The nanobody studied here covers a largely helical surface of a DUF2087 domain-containing protein from Thermanaerothrix, where aromatic and aliphatic side chains lie among charged and polar ones.

The target sequence: MELLTSSQFKQRFTALVLSARDWPRRPQDHHVLLISAVVGLDPERSYTEAEINQHLQRWCLHFGQNLPIDHVSLRRYLIDAGYLQRDSAGQTYRRAHGPLSQPFDPEIETLDLEDLIFQAQQEREARRREHTGGAGSR

The starting nanobody: QVQLVETGGGLVQPGGSLKLSCAASGSISSGYVMGWYRQAPGKQRELVATMARDGSPYSEDSVKGRFTISRDNAKNTVYLQMNSLKPEDTAVYYCNAYRFVRGYQDYWGQGTQVTVSS

Numbering runs sequentially along each chain, without an antibody scheme. All structures and binding changes come from computation, not from laboratory measurement.

What happens when CDR3 takes F to Y at position 100 and R to G at position 102? Predicted affinity decreases. Originally, binder F100 lies against target H55, R58, W59, H62, F63 and E114, and binder R102 against target E109. An added hydroxyl may suit that aromatic pocket poorly, but the variant cannot be placed reliably, and either edit could be responsible.

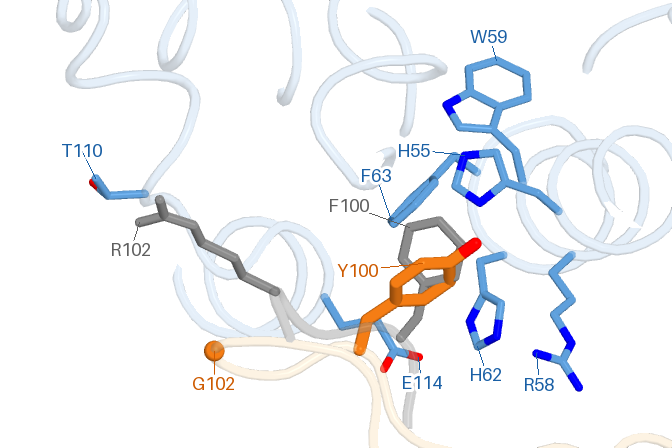
F to Y at position 100 and R to G at position 102 are overlaid on the earlier pose near target W59, H62 and F63, with old side chains gray, new ones orange and target residues blue. The close-ups each come from a single predicted structure, whose polar contacts are dashed; the text follows the consensus of the predictions, so the two can differ.

How does the design fare with R to G at position 53, Y to H at position 58 and N to W at position 96? The predicted effect is negative, and no dependable pose emerges. In CDR2, R53 had grazed target E114 and Y58 had rested on target L61. CDR3's N96 had hydrogen-bonded to target R58, a role that bulky tryptophan probably cannot fill.

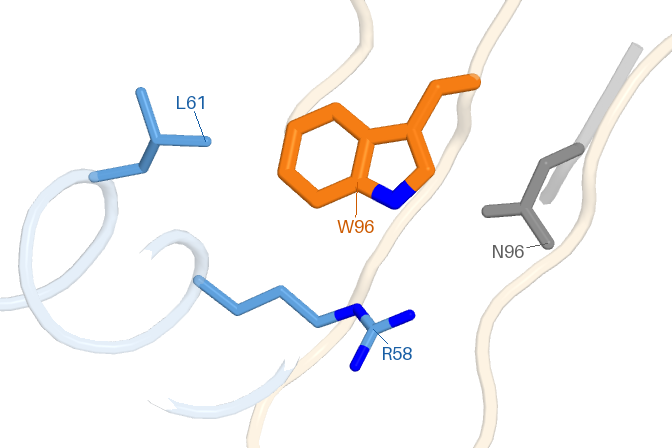
N to W at position 96 is shown with target R58 and L61.

What does Y to K at position 58 do alone? Predicted affinity is about unchanged, and the edit is not kept. Lysine leans on target L61 as tyrosine did, and contacts gained elsewhere, including a salt bridge from binder R102 to target E109, bring no clear benefit.

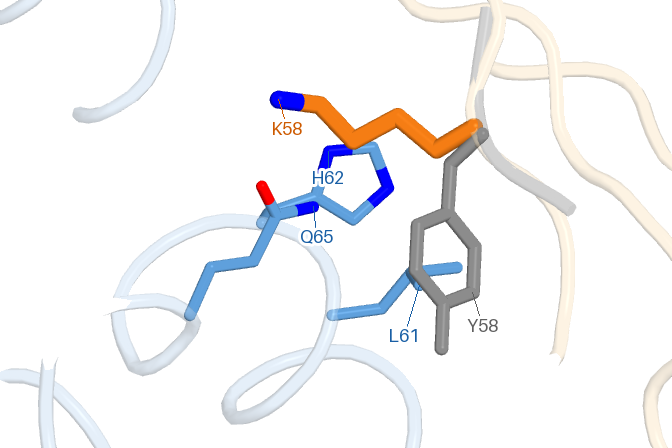
Y to K at position 58 appears in the new pose beside target L61, H62 and Q65.

What follows from T to M at position 50, N to Y at position 96 and R to M at position 102? Predicted affinity decreases. The old polar side chains met target L61, R58 and E109, respectively, while their replacements cannot be located with confidence. Losing the hydrogen bond to target R58 is again a possible cause.

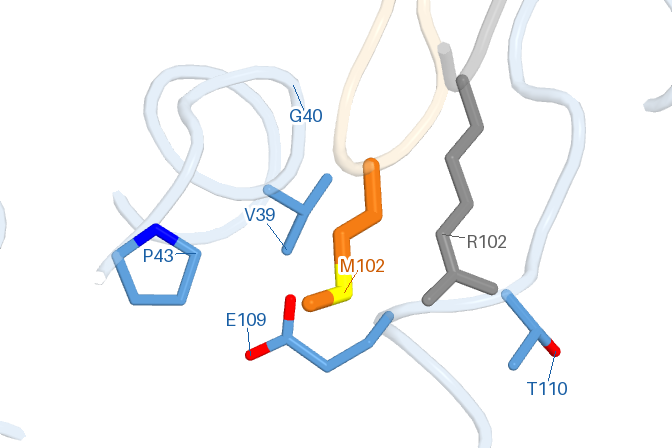
R to M at position 102 is drawn with target G40, P43 and E109.

What about A to S at position 52, Y to K at position 58 and Y to F at position 98? The predicted effect is positive, and this becomes the running best. Binder K58 now hydrogen-bonds to target Q65, and binder S52 brushes target H62 and E114. In CDR3, F98 stays against target R58 but lacks the hydroxyl that bonded to target H62, which now pairs with binder T50. Since lysine alone was neutral, the gain seems to need at least one companion edit.

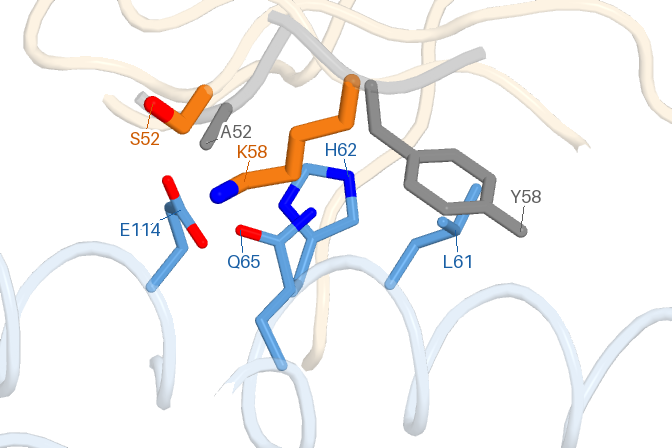
Y to K at position 58 and A to S at position 52 appear in the new pose with target L61, H62, Q65 and E114.

How does this design respond to T to S at position 50 and F to L at positions 98 and 100? Predicted affinity decreases sharply, and the pose becomes uncertain. Binder T50 had bonded to target H62, and both rings had lain against target R58. The smaller replacements probably fill this region less well.

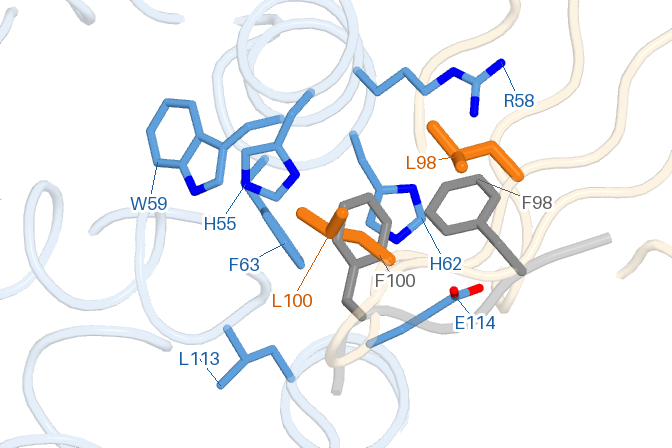
F to L at positions 98 and 100 is shown among target R58, W59, H62 and F63.

What comes of K to Y at position 58 with F to S at position 100? The predicted effect is strongly negative, with no trustworthy pose. Serine is probably too small and polar to replace a ring against target R58, H62 and F63, and the lysine that bonded to target Q65 is also gone.

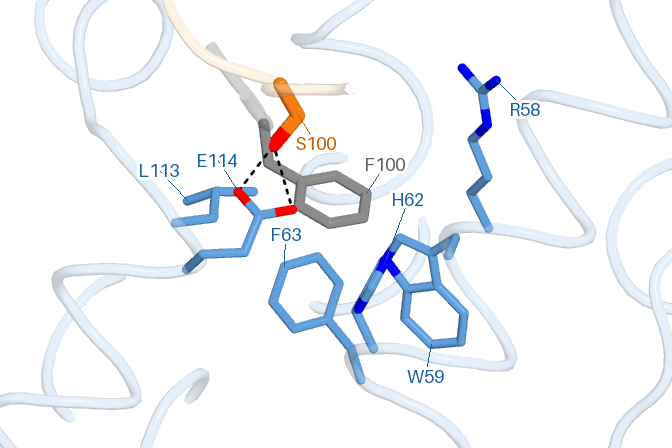
F to S at position 100 is drawn with target R58, W59, H62 and F63.

And if K to Y at position 58 comes with F to R at position 100? Again predicted affinity decreases greatly, and the binder's placement is unresolved. Arginine has bulk, but would presumably bring positive charge into an aromatic pocket beside target R58.

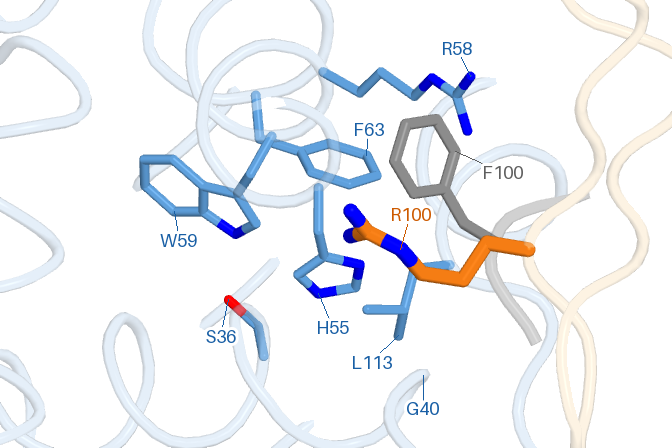
F to R at position 100 appears with target H55, R58, W59 and F63.

What do D to G at position 54 and K to Y at position 58 do in CDR2? Their predicted effect is negative. Binder D54 had touched target F118 and hydrogen-bonded to target Q121, whereas glycine hardly reaches F118. Tyrosine keeps target L61 but loses H62 and Q65, so both edits thin the interface.

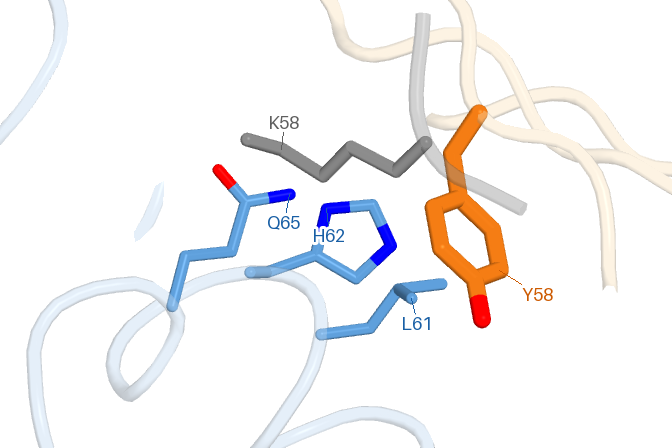
K to Y at position 58 is shown beside target L61, H62 and Q65.

Where do G to V at position 31, R to H at position 53 and K to V at position 58 lead? Predicted affinity decreases. Histidine gives up arginine's salt bridge to target D115, and binder V58 cannot hydrogen-bond to target Q65. Position 31, in CDR1, only skims target D112 either way, making the lost polar contacts the likelier cause.

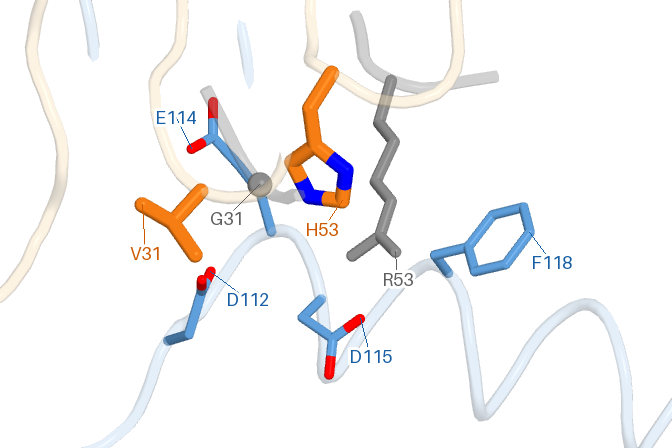
R to H at position 53 and G to V at position 31 are drawn with target D112, E114, D115 and F118.

What results from S to T at position 56 and Q to N at position 105? Predicted affinity increases, and both edits join the running best. Neither position, in CDR2 and CDR3 respectively, touches the target consistently before or after, so the contacts do not explain the gain.

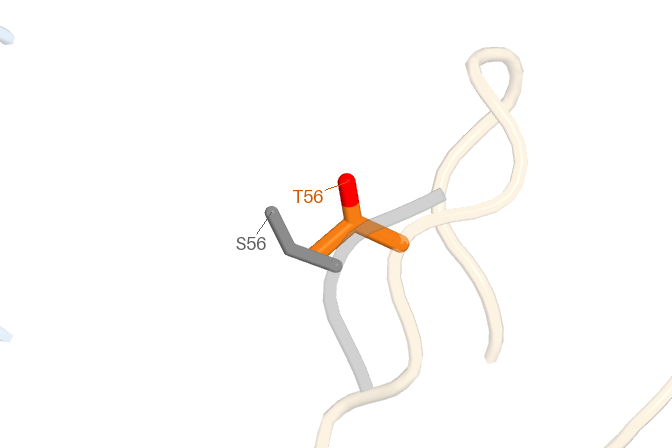
S to T at position 56 is shown with no target residue near enough to draw.

How do S to K at position 52, K to I at position 58 and Y to L at position 104 compare? The predicted effect is roughly neutral, so the running best stands. Isoleucine lies against target L61 and Q65, while binder K52 takes over the hydrogen bond to Q65, perhaps compensating. Position 104, in CDR3, loses only glancing contacts.

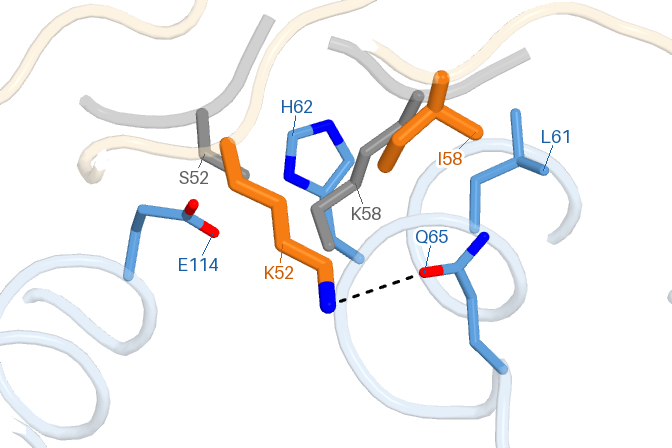
K to I at position 58 and S to K at position 52 appear with target L61, H62, Q65 and E114.

What if S to A at position 52 and K to Y at position 58 restore the starting residues? The predicted effect is large and negative. Neither side chain bonds to target Q65, and framework residues Q44 and L47 lose contacts too. Binder F100 gains packing, apparently too little to compensate.

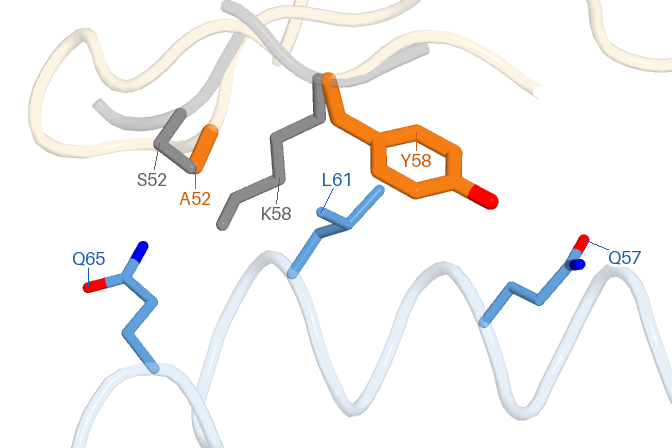
K to Y at position 58 and S to A at position 52 appear in the new pose near target Q57, L61 and Q65.

What happens with S to F at position 29, G to S at position 31 and K to Y at position 58? Predicted affinity decreases steeply. The CDR1 positions make no lasting target contact, while the bond to target Q65 and the same framework contacts vanish as in the previous trial. That suggests the shared tyrosine is responsible, without isolating it.

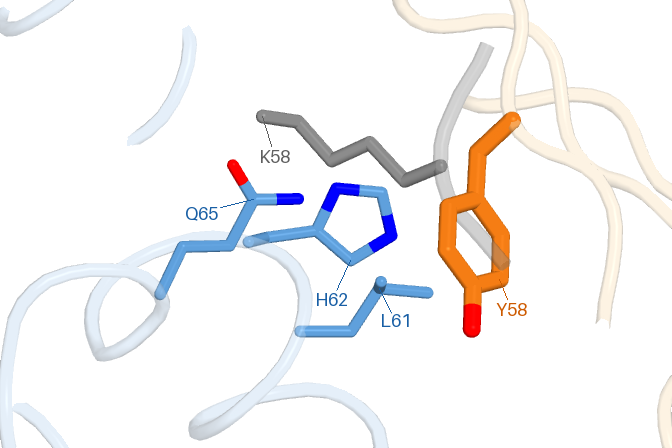
K to Y at position 58 is drawn with target L61, H62 and Q65.

What does V to S at position 33 do by itself? Predicted affinity increases greatly, giving a new running best. This CDR1 valine had pressed on target H62 and E114, and serine instead hydrogen-bonds to E114. A hydroxyl plausibly suits that acidic neighbor better than a hydrocarbon does. Elsewhere, binder Y37 gains a bond to the backbone of target Q54, while binder R53 lets go of target E114.

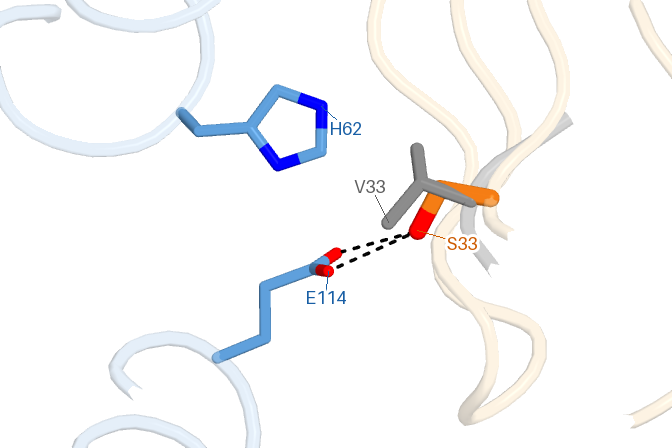
V to S at position 33 is shown with target H62 and E114.

How do S to A at position 33 and K to Y at position 58 turn out? The predicted effect is negative. Alanine has no hydroxyl for target E114, and tyrosine touches target Q65 without bonding to it. Touching these polar residues seems a poor substitute for pairing with them.

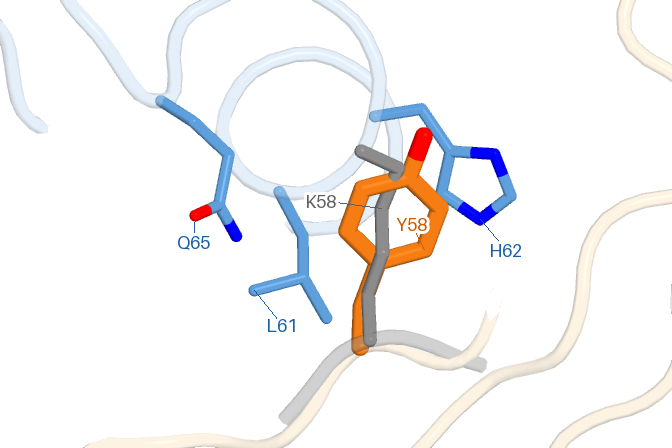
K to Y at position 58 appears beside target L61, H62 and Q65.

What is the effect of D to R at position 54, K to Y at position 58 and R to M at position 99? Predicted affinity decreases. Binder R54 gains a salt bridge to target D115, but CDR3 loses the one from R99 to target D112, and the bond to target Q65 disappears. The losses appear to outweigh the gain.

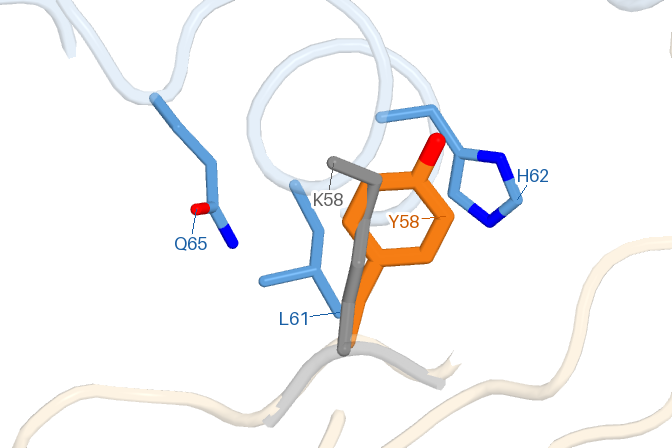
K to Y at position 58 is shown with target L61, H62 and Q65.

The best design overall carries V to S at position 33, A to S at position 52, S to T at position 56, Y to K at position 58, Y to F at position 98 and Q to N at position 105. Its predicted affinity is far above that of the start, and its interface is modelled with confidence.

Its sequence: QVQLVETGGGLVQPGGSLKLSCAASGSISSGYSMGWYRQAPGKQRELVATMSRDGTPKSEDSVKGRFTISRDNAKNTVYLQMNSLKPEDTAVYYCNAFRFVRGYNDYWGQGTQVTVSS

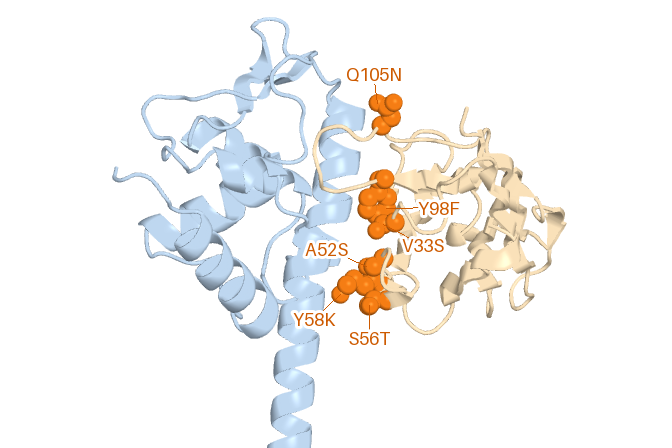
The final complex shows the target in pale blue and the binder in pale orange, with side chains that differ from the start as orange spheres.

The predictions favor an aromatic center ringed by polar partners. Binder F100 sits against target W59, H62 and F63, with binder F98 alongside. Target R58 is held by hydrogen bonds from binder Y37 and N96 and a salt bridge from binder D106. Around this center, the favored binder offers a small hydroxyl at position 33 for target E114, the only gain traced to a single edit. It also offers threonine at 50 for target H62, lysine at 58 (or perhaps 52) for target Q65, and arginines at 53 and 99 for the acidic patch of target D112 and D115. The predictions argue against replacing binder F100, putting a large ring at 96, or returning to tyrosine at 58 once the bond to target Q65 has formed, though each warning rests on combined edits.